Nanobody design against a Melainabacteria protease

The starting design was a 113-residue nanobody that met its target with all three CDR loops and part of its framework. The target was a protease from unclassified Candidatus Melainabacteria, possibly a single domain of it. All structures and binding effects described here came from computation, with no experimental measurement behind them.

Target sequence: MSKNQKVAIIIDQLFQDSEVTDPKDKLENKNFIVDVIGPNKSEEFIGKKGTKIKANKSIDEVSAADYVGLVIPGGWAPDKMRMNQKMVKFVEDINAKSKPIACICHGGSMLVEADIVKGKRLTSYASIRTDLINAGAKWVDKEVVVDGNLITSRTPADLPAFCAELLKALSLVEV

Starting nanobody: QVQLQESGGGLVQPGGSLRLSCAASGTTLPLYMMGWYRQAPGKERELVASIYGEGETGYAESVEGRFTISRDNVKNTLYLQMNSLKPEDTAMYYCRDFMRDSWGQGTQVTVSS

Computed backbone of the complex, before any changes:
């Protein structure tokens, strides 16, 4: 029996609460090990609505090779995460291995910063649409968009479709 | 270094209102990513309201509809309007600047009959 595969969720302060908790719950219900990765280990991070989550890994101690996929939540955390070069590098490394990247809401700022959206069809929270287009993306207004390894959605209302496509993509990696 | 100073706390009866202020000094930059926390005796500190960017806000369920966070970027001051106060709102209230990772020293709010 192979051991359970790991999926990364990156966070910083003022993340969108459900955009972390819903994917984490769905993944764990499918027996994935979920690492919540922050800029520092054991630091408590707070969602913009007050959900407390402790990071069980710091960005300094993880490698893209250890994960089968990546979740990038929105909220306001992406404005801090995009200034952390190690987090941006981690996104680049996951993408270079063509592993699933599920990115929702304002999380698209990380895709811009990692420069991985040229020619990709994707969506995001509307406020960063122009940023993504200027980075070379083909932005569309849909609840979920899948283009290769990239899975994107707009808001918490899209989480059911977002999580369904994430789990679908991860089932193919196991093969 | 940014310094944050809360004011406006006090003693109030249940159902009453208070307006907290958090004045920022030592910076000319806008209050971009801010929050109000509270800590009741024997409890962990909790976020009750947050504000970001051009005025997007978030609230804990326990205060939503009763508390309103706002700010004045000309005065570099963060506000918390607290209405319909309950005894369980009794706590020390702190403001936090998430971009600078700075905290104020707190202002006490006591709601008692």
């Amino acid at each position: 029996m192979s051991k359970n595969q790991k999926v990364a969720i990156i966070i910083d302060q003022l993340f969108q609460d459900s955009e972390v908790t819903d994917p984490k719950d769905k993944l764990e219900n499918k027996n994935f090990i979920v690492d919540v990765i922050g800029p520092n280990k054991s630091e408590e991070f707070i969602g913009k609505k007050g959900t407390k989550i402790k990071a069980n890994k710091s960005i300094d101690e993880v490698s893209a090779a250890d994960y089968v996929g990546l979740v990038i939540p929105g909220g306001w955390a992406p404005d801090k995460m995009r200034m952390n070069q190690k987090m941006v590098k981690f996104v680049e490394d996951i993408n270079a291995k063509s592993k699933p990247i599920a990115c929702i809401c304002h999380g698209g700022s990380m895709l811009v910063e990692a420069d991985i959206v040229k020619g990709k069809r994707l969506t995001s929270y509307a406020s960063i649409r122009t940023d993504l287009i200027n980075a070379g993306a083909k932005w569309v207004d849909k609840e979920v968009v899948v283009d290769g390894n990239l899975i994107t959605s707009r808001t918490p209302a899209d989480l059911p479709a977002f999580c369904a496509e994430l789990l679908k993509a991860l089932s193919l990696v196991e093969v | 270094q940014v310094q944050l100073q809360e004011s406006g706390g006090g003693l109030v009866q249940p159902g009453g209102s208070l307006r907290l202020s958090c004045a920022a000094s030592g910076t000319t930059l806008p209050l971009y990513m801010m929050g109000w926390y509270r800590q009741a005796p024997g409890k962990e500190r909790e976020l009750v309201a947050s504000i970001y960017g051009e005025g997007e806000t978030g609230y804990a369920e326990s205060v939503e509809g009763r508390f309103t966070i706002s700010r004045d970027n000309v005065k570099n001051t963060l506000y918390l309007q607290m209405n319909s106060l309950k005894p369980e709102d009794t706590a020390m209230y702190y403001c936090r600047d998430f971009m600078r990772d700075s905290w104020g020293q707190g202002t006490q709010v006591t709601v008692s009959s």

Residues are numbered sequentially along each chain, not by an antibody scheme. In CDR2, the binder's Tyr52 lay against the target's Trp76 and Asp79 and hydrogen-bonded to the latter. Binder Glu56 hydrogen-bonded to that same tryptophan, and binder Ser50 to the backbone of target Lys48. CDR1 supplied Tyr32 and Met33, and CDR3 supplied Phe98 and Met99, which together reached the target's Gln13, Leu14, Trp76, Asp79 and Lys80. From the framework, Tyr37 and Leu47 rested on target Ile46, while Glu44 and Arg45 engaged target Lys52.

Each step made one or more swaps in the reference, meaning the best design so far, and was compared with it.

The first step was Tyr52Ile, replacing the CDR2 tyrosine that touched target Trp76 and bonded to target Asp79. Predicted binding was weaker. Isoleucine still met the tryptophan but had no contact with the aspartate, and the hydrogen bonds from binder Ser50 and Glu56 also disappeared. A short hydrocarbon side chain has no hydrogen-bond donor to offer a carboxylate, which probably contributed.

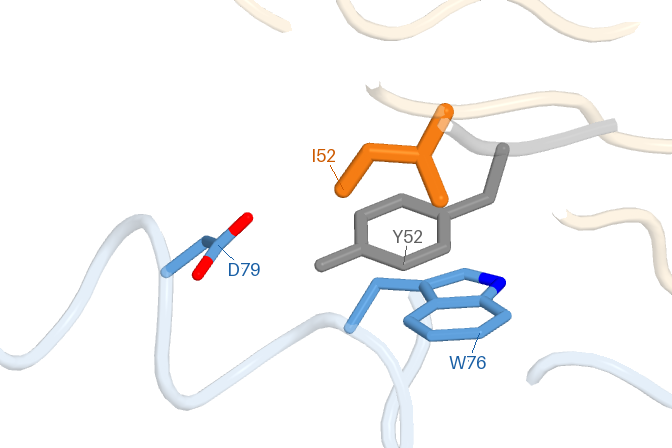
Tyr52Ile beside target Trp76 and Asp79, with the old side chain in gray, the new one in orange and target residues in blue. Throughout, dashed lines are the polar contacts of just the one model drawn; the description keeps to bonds found in a majority of the models.

Next came Ser50Asn. The serine had touched target Leu14 and Trp76 while bonding to the Lys48 backbone. This variant scored below the reference. Asparagine kept the backbone bond and formed its own hydrogen bond to Trp76, but it no longer packed against that ring, and binder Glu56 lost its bond to it. The larger amide may have merely traded one bond for another while fitting less well.

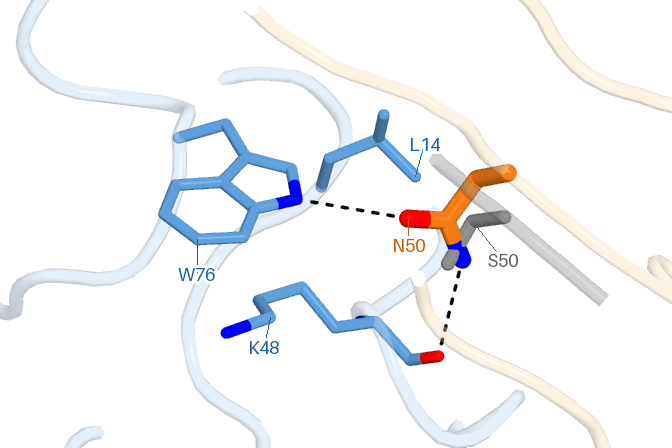
Ser50Asn with target Leu14, Lys48 and Trp76.

Met33Phe changed the CDR1 residue lying among the target's Leu14, Trp76 and Lys80. Predicted affinity fell sharply, and the complex could not be modelled with confidence. There were thus no reliable new contacts to inspect, but a rigid ring plausibly could not follow a space that flexible methionine had filled.

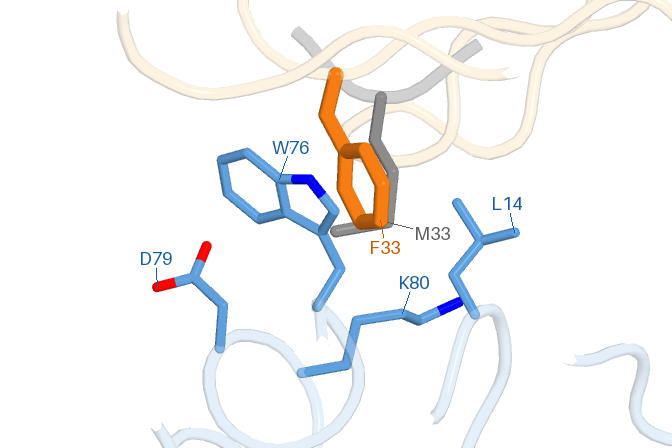
Met33Phe with target Leu14, Trp76, Asp79 and Lys80.

The fourth step combined Glu54Pro/Gly58Ala in CDR2. The glutamate had made no lasting target contact, and the glycine only grazed target Lys48 and Trp76. The pair was predicted to bind better and became the reference. Alanine now packed against both of those residues, while proline stayed clear of the target. The added methyl group may have filled a small gap, and either swap could have stiffened the loop, but neither was tried alone, so the gain belonged to the pair.

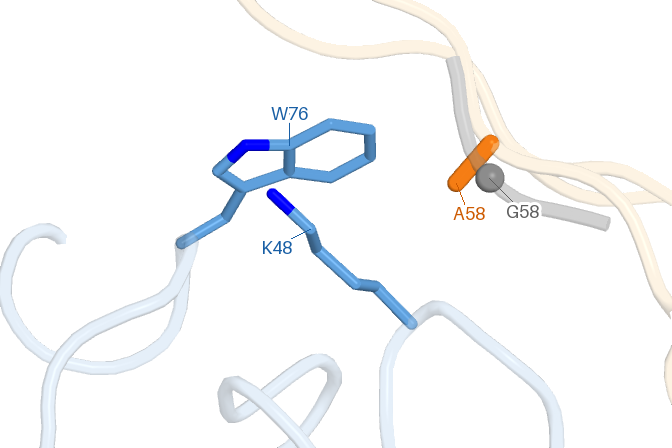
Gly58Ala with target Lys48 and Trp76.

Tyr52Glu/Thr57Arg followed, replacing the tyrosine that engaged target Trp76 and Asp79 and a threonine that only brushed Trp76. The design scored far below the reference. Glutamate retained contact with the tryptophan alone, arginine found no stable partner, and binder Ser50 and Glu56 lost their hydrogen bonds. A negative charge near Asp79 was a likely liability, although the arginine's share could not be separated out.

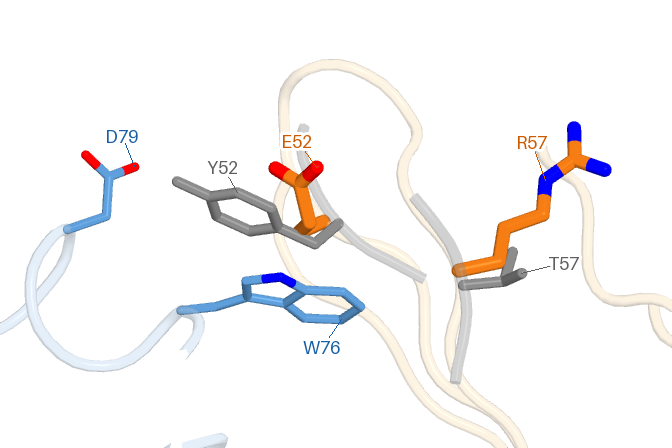
Tyr52Glu/Thr57Arg with target Trp76 and Asp79.

In Glu56Val/Arg96Tyr, the CDR2 glutamate had both packed against and hydrogen-bonded to target Trp76, whereas the CDR3 arginine had only skimmed target Gln13 and Glu43. Predicted binding was much weaker. Valine preserved the packing without the bond, and tyrosine made no consistent contact. Binder Ser50 also lost its backbone bond. Removing an acceptor for the tryptophan's ring NH may have mattered, but the swap at 96 could also have been responsible.

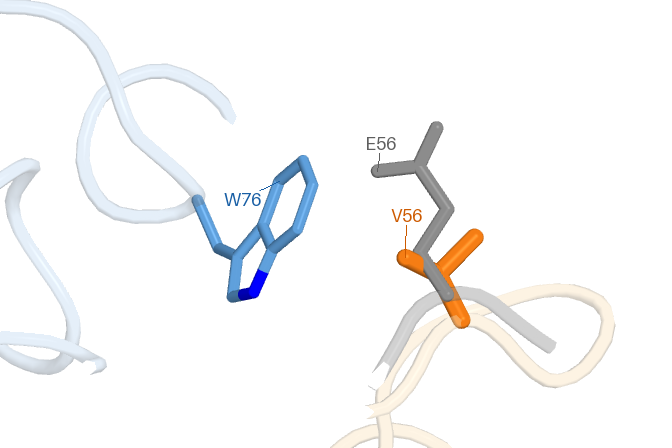
Glu56Val with target Trp76.

Phe98Tyr added a hydroxyl to a CDR3 ring that, in this reference, touched target Gln13, Leu14 and Ile46, and whose backbone bonded to target Lys80. Predicted affinity dropped steeply. Tyrosine kept these contacts except the one with Ile46. Elsewhere, binder Met33 came away from Lys80 and binder Ser50 lost its bond, despite a new salt bridge between binder Arg96 and target Glu43. The spread of changes suggested that the site could not take the hydroxyl without shifting the interface.

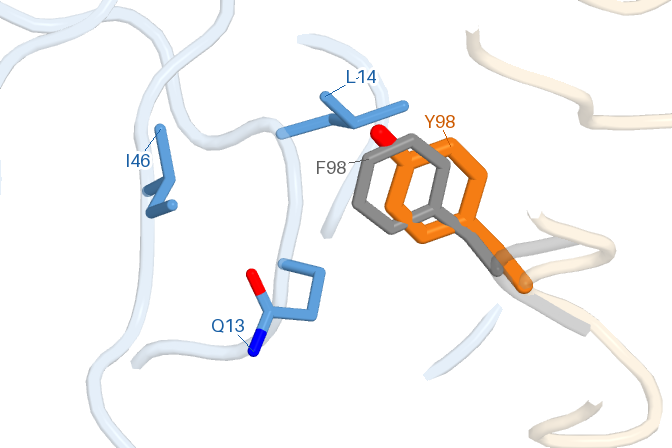
Phe98Tyr with target Gln13, Leu14 and Ile46.

The eighth step, Tyr32Arg, replaced a CDR1 residue that hydrogen-bonded to target Asp79. The variant was predicted to bind worse. Arginine did form a salt bridge with the aspartate, while binder Phe98 slipped off target Ile46. The charge pair may not have repaid the cost of ordering a long side chain and stripping water from it.

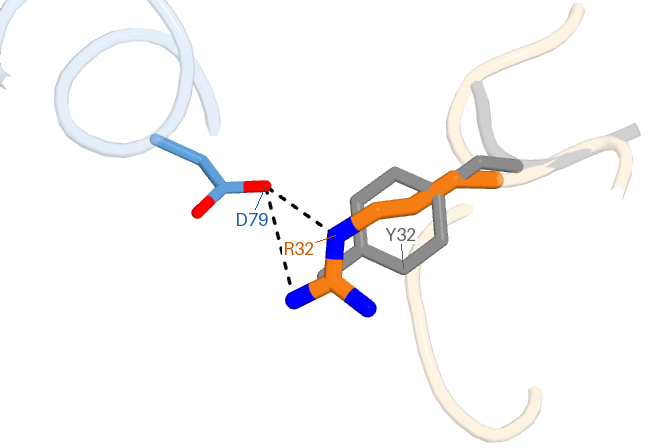
Tyr32Arg with target Asp79.

Tyr52Ile was then tried again, this time with Pro54 and Ala58 in place and the tyrosine still touching target Trp76 and Asp79. It scored below the reference here too. Isoleucine again reached only the tryptophan, and binder Ser50 again lost its bond, though binder Arg96 gained the salt bridge to target Glu43. The altered loop evidently did not make up for losing the aspartate.

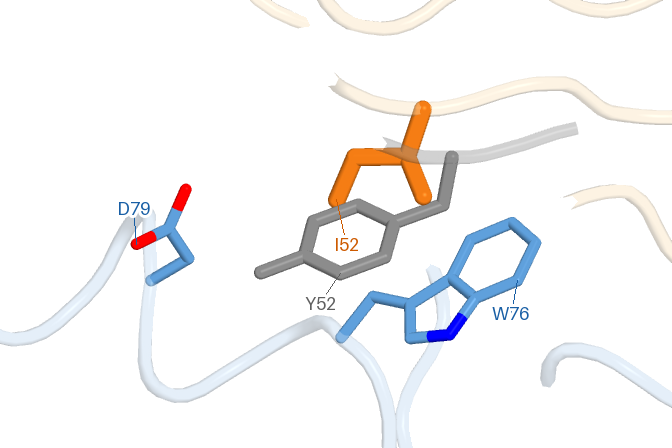
Tyr52Ile in the design carrying Pro54 and Ala58, with target Trp76 and Asp79.

Tyr52Leu put a differently branched side chain in place of the same tyrosine, with its contacts to target Trp76 and Asp79. Predicted affinity fell. Leucine touched only Trp76, and the rest of the interface was unchanged. That made this the cleanest evidence that the aromatic ring, its bond to Asp79, or both were contributing.

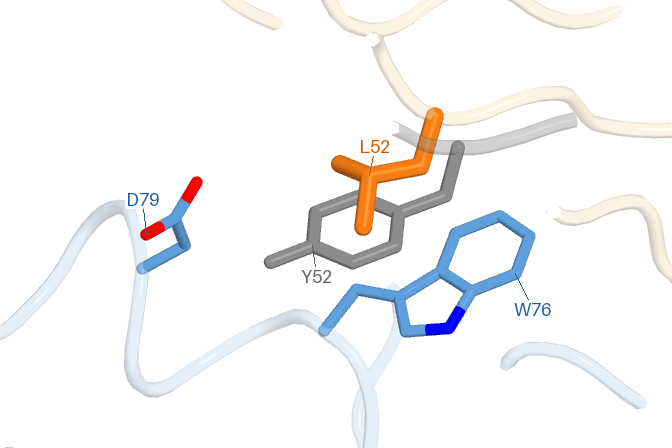
Tyr52Leu with target Trp76 and Asp79.

Phe98Met exchanged the CDR3 ring lying on target Gln13, Leu14 and Ile46 for a flexible chain. The design was predicted to bind far worse. Methionine held on to Gln13, Leu14 and the backbone bond to target Lys80, but neither it nor binder Tyr37 now reached Ile46. Binder Met33 and Ser50 lost the same contacts as with Phe98Tyr. Together, the two variants suggested that this position needed phenylalanine's particular shape, and that being aromatic or hydrophobic was not enough.

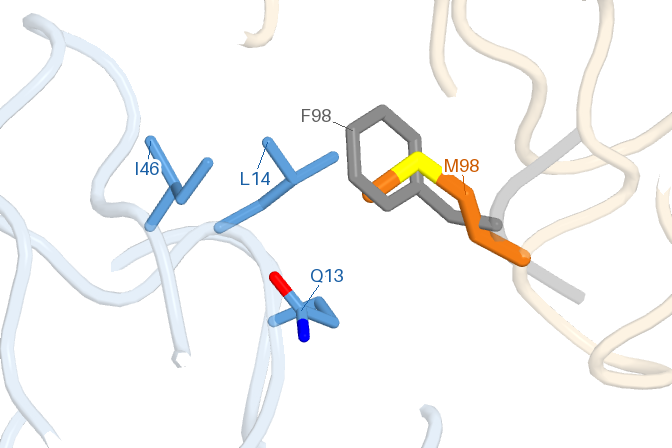
Phe98Met with target Gln13, Leu14 and Ile46.

The twelfth step was Tyr52Trp, again at the residue that rested on target Trp76 and bonded to target Asp79. Predicted binding was stronger, and the swap was carried forward. Tryptophan packed against both residues and preserved the hydrogen bond, for which its ring NH is a suitable donor. Unlike isoleucine, leucine and glutamate, it combined that donor with a broad aromatic face, and its greater area probably explained the gain. Binder Phe98 lost touch with target Ile46, so that contact alone was unlikely to account for the results at position 98.

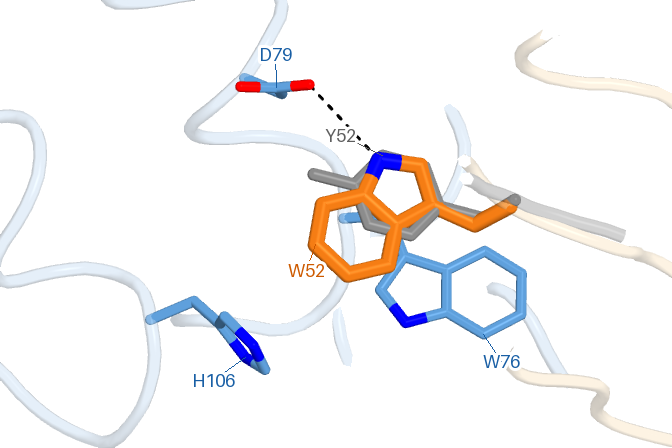
Tyr52Trp with target Trp76, Asp79 and His106.

Ile51Phe altered the neighboring CDR2 residue, which had only a marginal contact with target Trp76. This design scored above the reference and replaced it. Phenylalanine itself just grazed target Leu14 and Trp76, but binder Trp52 now also packed against target His106, and an unfavorable approach between binder Asp101 and target Glu43 disappeared. Some packing by binder Tyr32 and Ser50 was lost. The benefit was probably indirect, arising from a small repositioning of the loop.

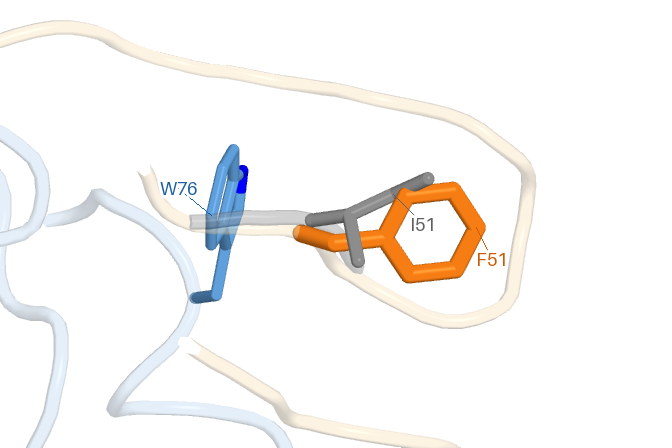
Ile51Phe with target Trp76.

Thr57Met/Met99Lys changed the CDR2 threonine at the edge of target Trp76 and the CDR3 methionine lying against target Lys80. Predicted affinity fell a long way, and no trustworthy binding arrangement emerged. Placing one lysine against another could have replaced hydrophobic packing with repulsion. However, neither swap was tested separately, and the other design that changed Thr57 had also fared poorly.

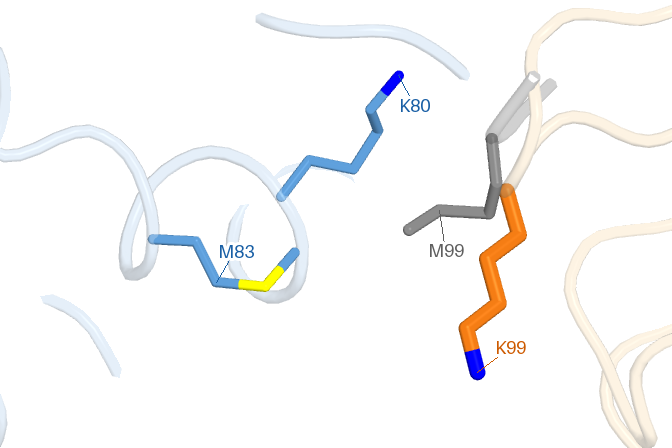
Met99Lys with target Lys80 and Met83.

Ser50Val replaced the serine that bonded to the backbone of target Lys48 and touched target Trp76. Predicted binding was far weaker, and the model gave no dependable placement of the nanobody. Valine cannot make that side-chain bond and is bulkier. Since asparagine had kept the bond and still scored lower, the site seemed to favor both small size and polarity.

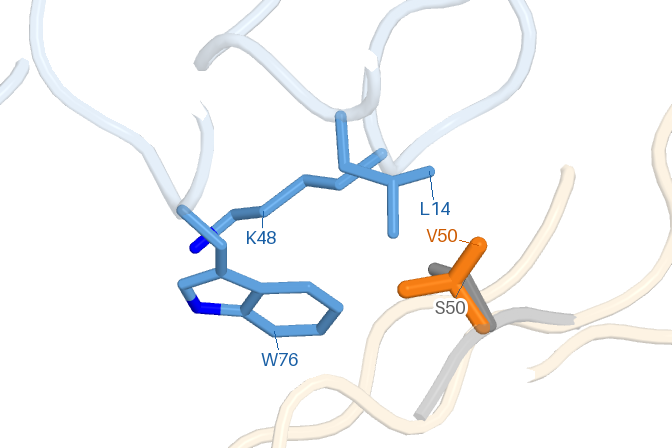
Ser50Val laid onto the earlier design's pose, with target Leu14, Lys48 and Trp76.

The best design overall was the one reached with Ile51Phe. It carried Ile51Phe/Tyr52Trp/Glu54Pro/Gly58Ala, all in CDR2, and scored far above the starting nanobody, with a confidently predicted interface.

Final nanobody: QVQLQESGGGLVQPGGSLRLSCAASGTTLPLYMMGWYRQAPGKERELVASFWGPGETAYAESVEGRFTISRDNVKNTLYLQMNSLKPEDTAMYYCRDFMRDSWGQGTQVTVSS

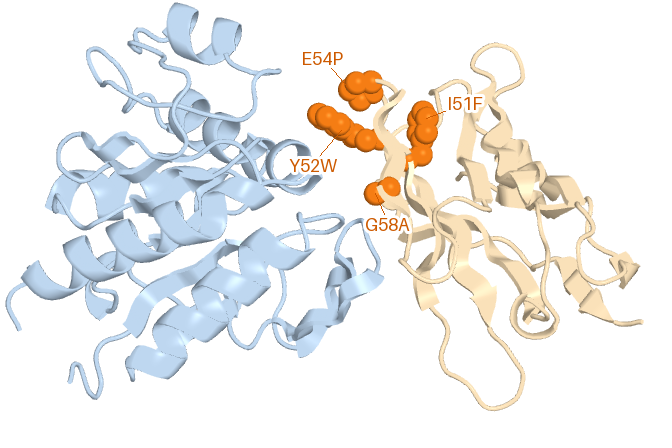
The final complex, with the target in pale blue, the binder in pale orange and the side chains that differ from the start as orange spheres.

Overall, the predictions favored a binder that surrounded the target's Trp76 and gave its Asp79 neutral hydrogen-bond donors. That meant a large aromatic donor at binder position 52, with tryptophan ahead of tyrosine, and tyrosine at 32. They also favored a small polar serine at 50 for the target's Lys48 backbone, flexible methionine at 33 and phenylalanine at 98 against target Leu14. Phenylalanine at 51 helped with little direct contact, and Pro54 and Ala58 were supported as a pair. Binder Glu56 on target Trp76 and Met99 on target Lys80 appeared worth keeping, though each was changed only alongside another swap. The framework contacts with target Ile46 and Lys52 went untested.

The predictions disfavored aliphatic side chains at binder position 52, larger residues at 50, phenylalanine at 33, arginine at 32, and tyrosine or methionine at 98. With less certainty, they also argued against placing like charges beside the target's Asp79 or Lys80.